# Editing a minibinder against a Sulfitobacter MarR-type protein

The target is an HTH marR-type domain-containing protein from Sulfitobacter.

Target sequence: MQNGTRWIYQSVLNILHRRGYEALTLPQLSFLASLDCGQTQASKVAERLGITRQAVYRTTTDLQDQGFLVLEPNPLQRNQKRIGMTDRGMVLATDARAALSEAETAFARRAGLDSIEELRGWLNVDLGAPL

Starting minibinder: SNFGVVNVDSLDIKLDPDDPDDYLQMVFVDLGKNHLAIVMPNFEVKGYRIKIVSRDEDGNVKLLDRTYDVKASELKSEIKEIIKELQ

A model of the two together, with the target as the first chain:
């Protein structure tokens, strides 16, 4: 099922490119998906994604330059920055979730699955140690 | 919902106003009528900010101008009121 996950995210990216997000890359999309899980501290995002803190800051800056994110002072911890979503970023997040729905539906249909719930069961199955 | 969009009755966002790093989360809530609520933390009110998006028949997304800022205890009731207003 790892190839199916890669196929789904590449399909989301392709849909987003057609909707005008031409500069968006697969690592940037994966990063944005991690923010939907409520992680804004760079060290926690880095740990979740298995990348360096420098890579988190670089990706955030790239997405800020595209107008999707903003780094802003944390009002509760002044010595830290938090990652915020711009209005344009909120529209992107909405488009990305719609694209994910389209990609998962298409994947399930092509794989002969009866429902999205069946697809999610396949994607979440613990297959043990990789071969 | 199956794609990160939830029904208001299934909404379970935990916000610790004293630890913003654990609860800075964006959640999409189905409002019906081709509308979604985007729910994100707002620590100034120890609660949430709600933005509304709509999608037209061509798939174009529009972020509505209205913004709601609610305390955490009021989140579900405010979303239910927004759903009723869309009826």
């Amino acid at each position: 099922m790892q190839n199916g996950t890669r196929w789904i995210y590449q399909s989301v990216l392709n849909i987003l490119h057609r909707r005008g997000y031409e500069a968006l890359t697969l690592p940037q999309l994966s990063f944005l998906a991690s923010l939907d899980c409520g992680q804004t501290q760079a060290s926690k995002v880095a740990e979740r994604l298995g990348i360096t803190r420098q890579a988190v800051y670089r990706t955030t800056t790239d997405l800020q330059d595209q107008g999707f994110l903003v780094l802003e002072p944390n009002p509760l911890q002044r010595n830290q920055k938090r990652i915020g979503m711009t209005d344009r970023g909120m529209v992107l997040a909405t488009d990305a979730r719609a694209a994910l729905s389209e990609a998962e539906t298409a994947f399930a249909r092509r794989a002969g699955l009866d429902s999205i719930e069946e697809l999610r069961g396949w994607l979440n199955v613990d297959l043990g140690a990789p071969l | 919902s199956n794609f990160g969009v939830v029904n208001v009755d299934s909404l379970d966002i935990k916000l610790d106003p004293d630890d913003p790093d654990d609860y800075l989360q964006m959640v999409f809530v189905d409002l019906g009528k081709n509308h979604l609520a985007i729910v994100m933390p707002n620590f100034e009110v120890k609660g949430y900010r709600i933005k509304i998006v709509s999608r037209d028949e061509d798939g174009n997304v529009k972020l509505l101008d209205r913004t709601y800022d609610v305390k955490a205890s009021e989140l579900k009731s405010e979303i239910k009121e927004i759903i009723k207003e869309l009826q």

All structures and effects on binding described here come from computational prediction, not from experiment.

## Trial 1: V61T, L63E

Together, V61T and L63E are predicted to be strongly deleterious, so the starting design remains the reference, the best design so far. On the binder's fourth strand, V61 rests against target V91 and T94, and L63 against target D87 and M90. The variant has no reliable placement. Both edits add polarity to a packed surface, and E63 may also repel D87.

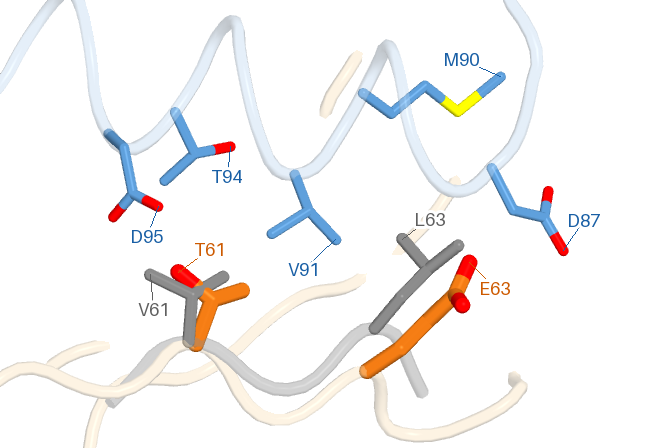
V61T and L63E laid onto the earlier pose near target D87, M90, V91, T94 and D95, with old side chains gray, new ones orange and target residues blue. These views use one predicted model apiece and draw its polar contacts as dashes; the text counts only contacts that most of the models share.

## Trial 2: M26L, V53A, L63E

With M26L, V53A and L63E, the modelled interface deteriorates sharply. In the reference, the first strand's M26 lies against target M85, while the third strand's V53 only grazes target T94. Again no dependable pose emerges. The recurrence of L63E casts suspicion on that acid, though neither trial isolates it.

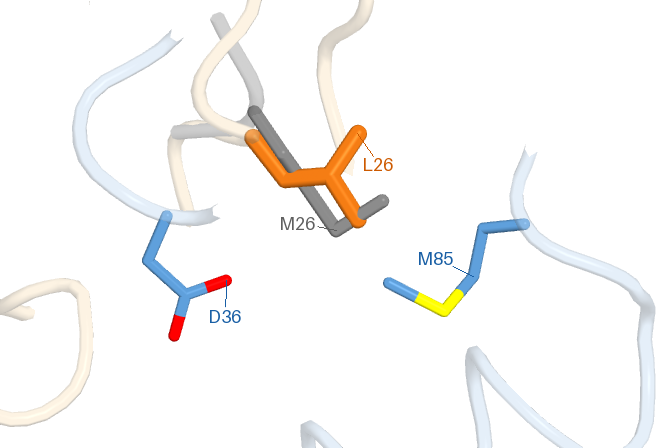
M26L laid onto the earlier pose, with target D36 and M85.

## Trial 3: F3I, D22Y, F28A

F3I, D22Y and F28A come out far behind in the prediction. The binder's loop residues contribute little beforehand: F3 brushes target R97 and D22 has no stable partner. F28, on the first strand, covers target A93 and R97. Removing its ring is a plausible reason why the variant cannot be placed with confidence.

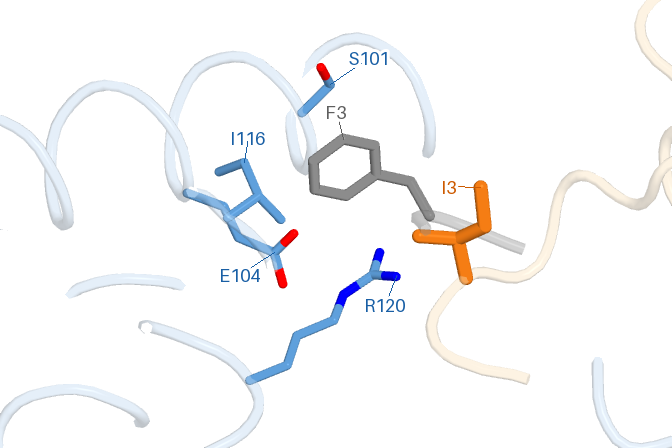
F3I laid onto the earlier pose, with target S101, E104, I116 and R120.

## Trial 4: N2D, F3D, L24S

The loop edits N2D, F3D and L24S are predicted to be neutral and are not kept. Binder position 2 stays unengaged, and D3 skims target R97 as F3 did. S24 replaces leucine's packing against target T40 with glancing contacts to Q39 and T40. These original side chains seem dispensable at this stage.

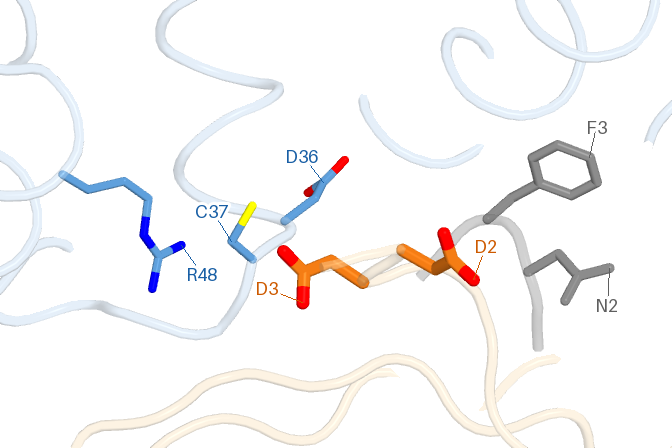
F3D and N2D, with the old binder laid onto the new pose and target D36, C37 and R48 drawn.

## Trial 5: N2S, K51E

Combining N2S with K51E is predicted to weaken binding greatly. Binder N2 has no lasting contact, whereas K51, on the third strand, leans on target M90. The variant's pose is uncertain. Charge reversal is the likelier cause, since glutamate would sit near the acidic target D87.

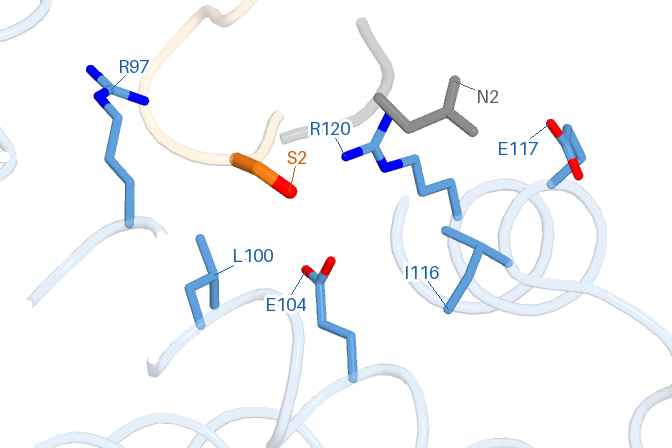
N2S laid onto the earlier pose, with target R97, L100, E104, I116, E117 and R120.

## Trial 6: N2D, I38T, L63F

The prediction puts N2D, I38T and L63F behind the reference. Binder I38, on the second strand, shares target M90 with L63, which also meets target D87. No convincing complex forms. Since N2D was tolerated in trial 4, a smaller, polar T38 or a bulkier F63 more probably spoils the fit around the methionine.

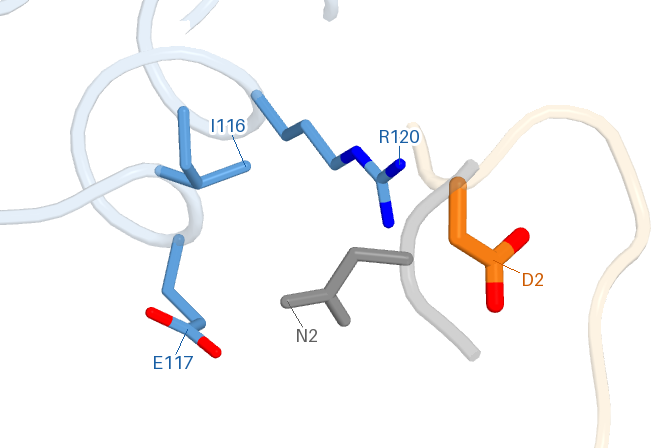
N2D laid onto the earlier pose, with target I116, E117 and R120.

## Trial 7: F28I, V61S

F28I with V61S is predicted to be neutral, leaving the reference in place. Binder I28 keeps target R97 but loses A93, and S61 trades packing on target V91 and T94 for a hydrogen bond to D95. Binder L36 and I38 now reach target T94, and K51 forms a salt bridge with target D87. Gains may offset losses. Position 61 can evidently be polar, which points further toward L63E in trial 1.

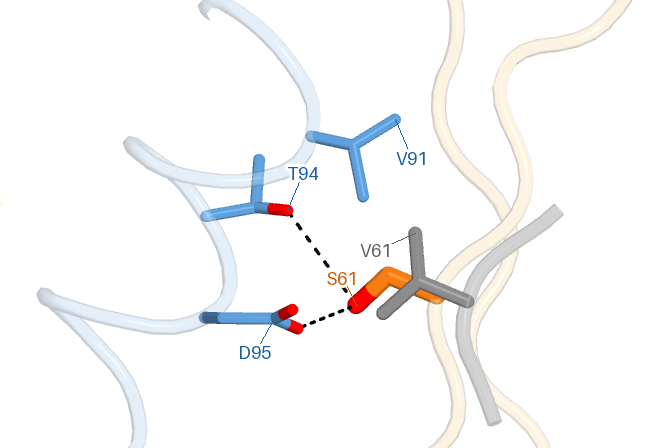
V61S with target V91, T94 and D95.

## Trial 8: Q25K, F28W, E78K

With Q25K, F28W and E78K, the modelled interface improves, and this variant becomes the reference. The pose shifts. Binder Q25 lay against target G38; K25 instead packs and pairs charges with target D36. W28 retains A93 and R97 on the target helix and adds both packing and a hydrogen bond to T94, which suits a broad ring carrying a donor. K78, in the binder's helix, remains unengaged.

Binder K51 gains a salt bridge to target D87, while R55 loses its bridge to target D95. Either first-strand edit could account for the gain.

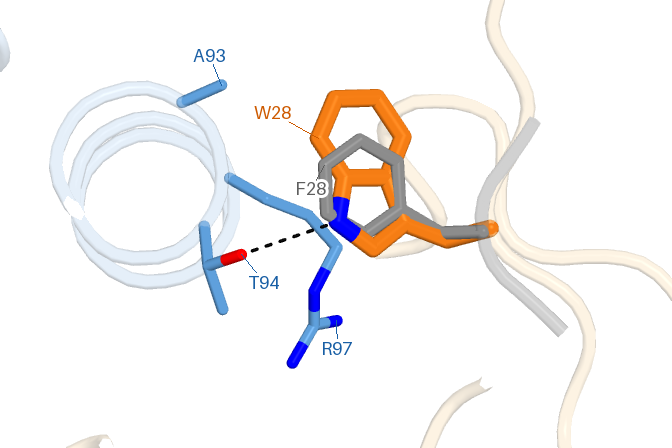
F28W with target A93, T94 and R97.

## Trial 9: F3V, E44P, K51S

F3V, E44P and K51S are predicted to weaken binding severely. Beforehand, the binder loop residues F3 and E44 contact target R97 and P75, respectively, and K51 engages target D87 and M90. The variant finds no trustworthy pose. Serine offers neither lysine's charge nor its reach, although proline could also distort its loop.

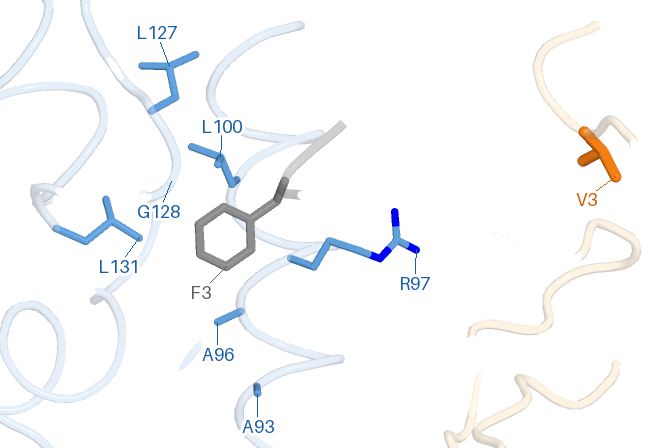
F3V laid onto the earlier pose, with target A93, A96, R97, L100, L127, G128 and L131.

## Trial 10: F3N, V5L, D21L

The loop edits F3N, V5L and D21L are predicted to be deleterious. In a shifted pose, binder N3 still contacts target R97 and adds a backbone hydrogen bond, L5 newly grazes R97, and the backbone of S1 bonds to target R120. Binder L21 settles against target T40, Q41 and K44 but gives up aspartate's salt bridge to K44. That loss may outweigh the added contacts.

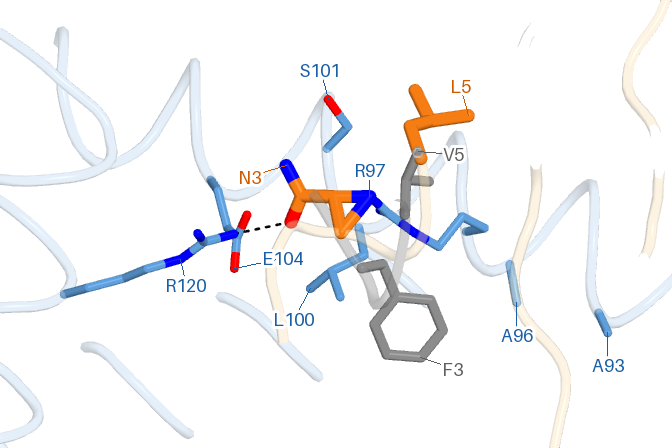
F3N and V5L with target A93, A96, R97, L100, S101, E104 and R120.

## Trial 11: K51E, R55M, L63K

A variant carrying K51E, R55M and L63K falls far behind in the prediction, and its placement is unreliable. M55 removes a positive charge near target R19, and K63 replaces a leucine resting on target D87. Both look electrostatically reasonable, but E51 turns the salt bridge with D87 into a likely repulsion. Every variant lacking K51 has fared very poorly, always alongside other edits.

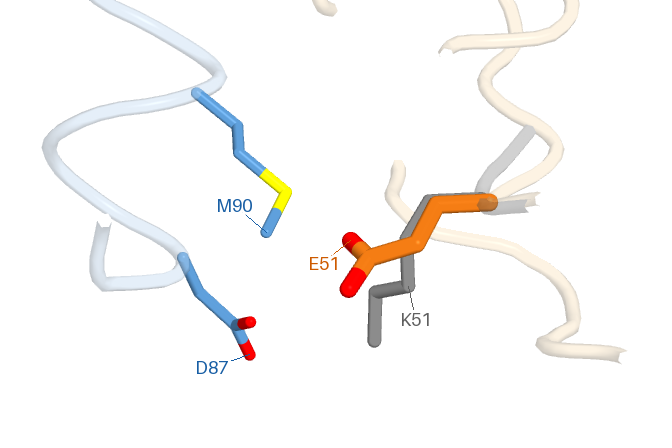
K51E laid onto the earlier pose, with target D87 and M90.

## Trial 12: L36E, R55N

L36E and R55N are predicted to strengthen binding, and both enter the reference. On the binder's second strand, the previously idle position 36 now forms a salt bridge with target R97. N55 has no steady partner but removes the like charge near target R19. Better charge matching probably explains the gain, despite binder F43 losing contact with target L76.

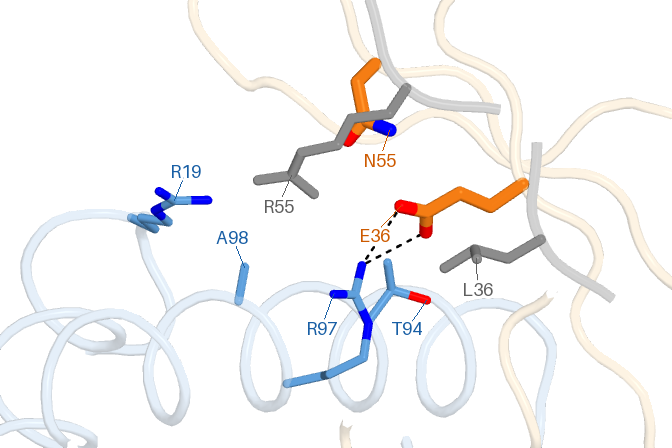
R55N and L36E with target R19, T94, R97 and A98.

## Trial 13: F3H, D21R

The modelled interface deteriorates with F3H and D21R. Binder F3, by now lying on target L100, gives way to an unengaged histidine, and V5 loses target R97. Binder R21 merely skims target G38 and T40, forfeiting the salt bridge to K44. As in trial 10, F3 and D21 change together, so either could matter.

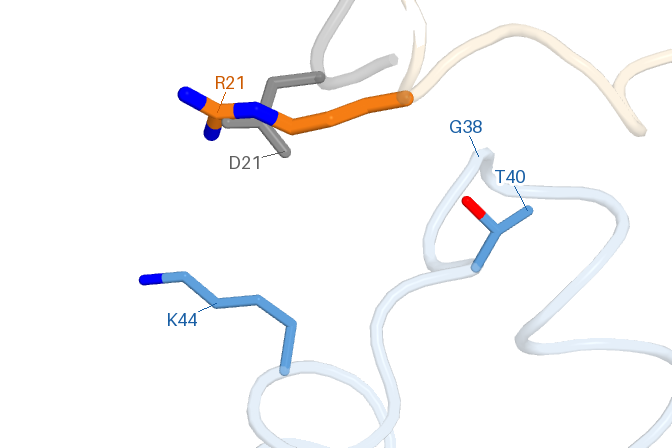
D21R with target G38, T40 and K44.

## Trial 14: D22Q, F43Q

D22Q and F43Q come out ahead in the prediction and are carried forward. Neither binder loop position had a steady partner in the outgoing reference. Q22 only brushes target G38, while Q43 hydrogen-bonds to target R82, as an amide can and phenylalanine cannot. This bond may contribute to the gain, which comes even as binder F3 leaves target L100.

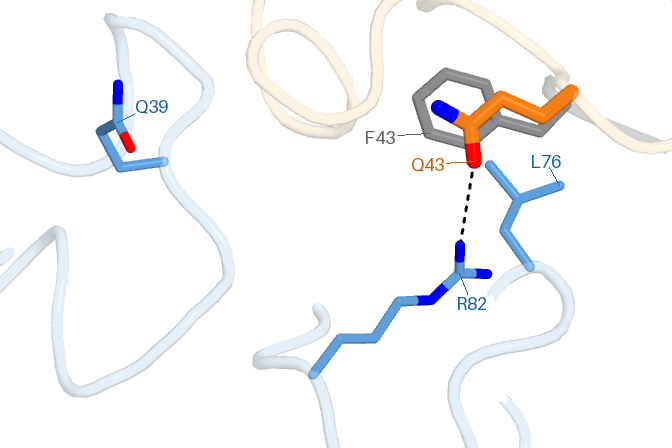
F43Q with target Q39, L76 and R82.

## Trial 15: L24S, E36F

Pairing L24S with E36F is predicted to be highly deleterious. Binder L24 has been nestled among target L35, T40, I83 and G84; serine only grazes L35, G38 and Q39. F36 finds no partner, ending the salt bridge with target R97. Binder Y23 also loses target T40, and Q43 its bond to target R82. L24S was tolerated in an earlier background, making E36F the stronger suspect.

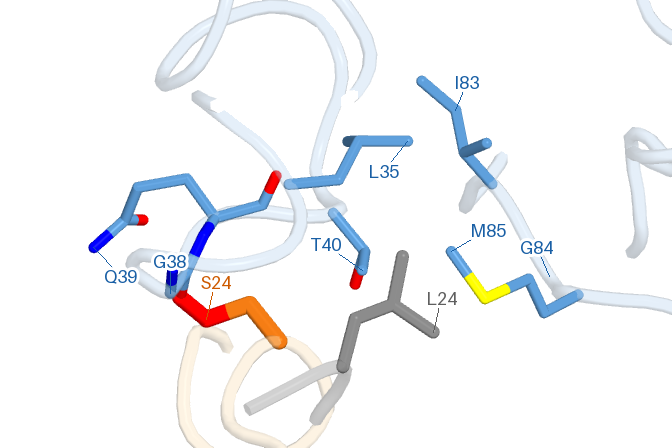
L24S with target L35, G38, Q39, T40, I83, G84 and M85.

## Trial 16: E36T, Q43K, I52A

With E36T, Q43K and I52A, the modelled interface deteriorates greatly. Binder T36 loses the salt bridge to target R97, and K43 loses the hydrogen bond to target R82, whose charge it shares. Position 52, on the third strand, has no stable target contact either way. Binder F3 regains target L100, while L24 loses target I83. The missing acid at 36 is again a plausible cause.

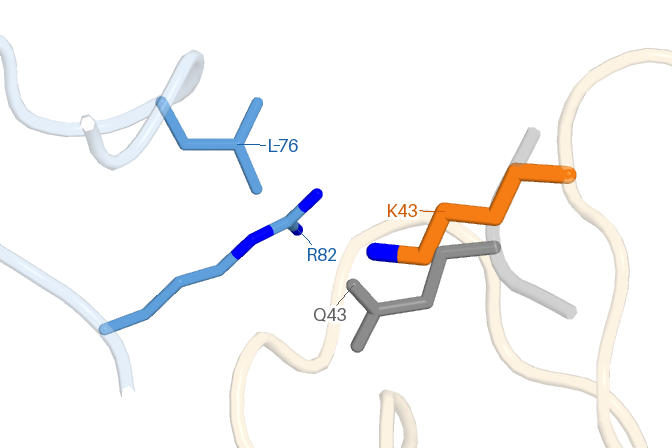
Q43K with target L76 and R82.

## Trial 17: I13S, L24G, N55R

I13S, L24G and N55R are predicted to be beneficial and give the new reference. Binder position 13 stays unengaged. G24 surrenders leucine's packing but makes a backbone-to-backbone hydrogen bond with target G38, perhaps helped by glycine's flexibility. The restored R55 forms a salt bridge with target D95, though it sits near the positive R97, so its value seems to depend on its surroundings. The gain survives the loss of binder Y23's packing on target T40 and Q43's bond to target R82, suggesting that neither is essential.

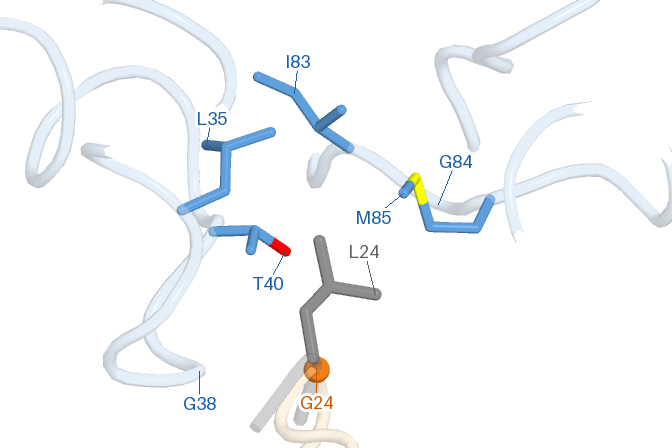
L24G with target L35, G38, T40, I83, G84 and M85.

## The final design

The best design overall is that of trial 17: SNFGVVNVDSLDSKLDPDDPDQYGKMVWVDLGKNHEAIVMPNQEVKGYRIKIVSRDEDGNVKLLDRTYDVKASELKSKIKEIIKELQ

It carries I13S, D22Q, L24G, Q25K, F28W, L36E, F43Q and E78K. It comes out far ahead of the start in the prediction, with a confidently modelled interface.

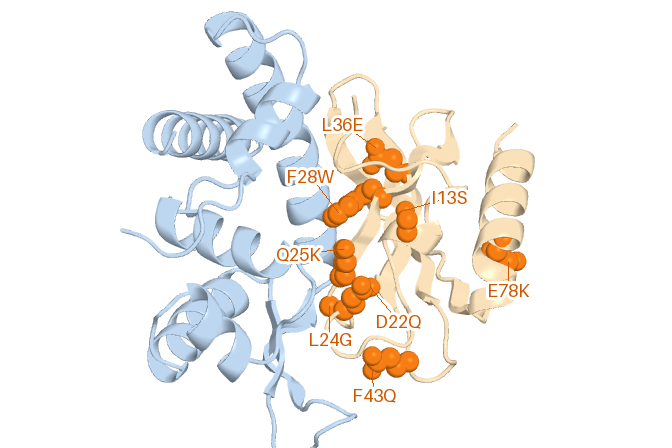
The final complex, with the target pale blue, the binder pale orange and side chains that differ from the start as orange spheres.

## What the predictions favor

The predictions favor a binder sheet that covers the target helix from D87 to R97 and matches its charges. Binder 51 suits lysine, which pairs with target D87 and lies on M90. Binder 36 suits an acid facing target R97, and 28 a large side chain, with tryptophan spanning target A93, T94 and R97. Arginine at 55 appears useful when it reaches target D95.

Nonpolar side chains complete the fit: binder M26 on target M85, M40 on M90, L63 beside D87, and V61 on V91 and T94, although serine is tolerated at 61. Along the target loop, the favored arrangement has binder G24 bonding to G38, K25 against C37, and D21 and Y23 hydrogen-bonding to Q39.

The predictions argue against replacing K51 or E36, shrinking 28 to alanine, putting charge or extra bulk at 63, and removing the acid at 21. Each of these edits came with others, so these cautions remain inferences.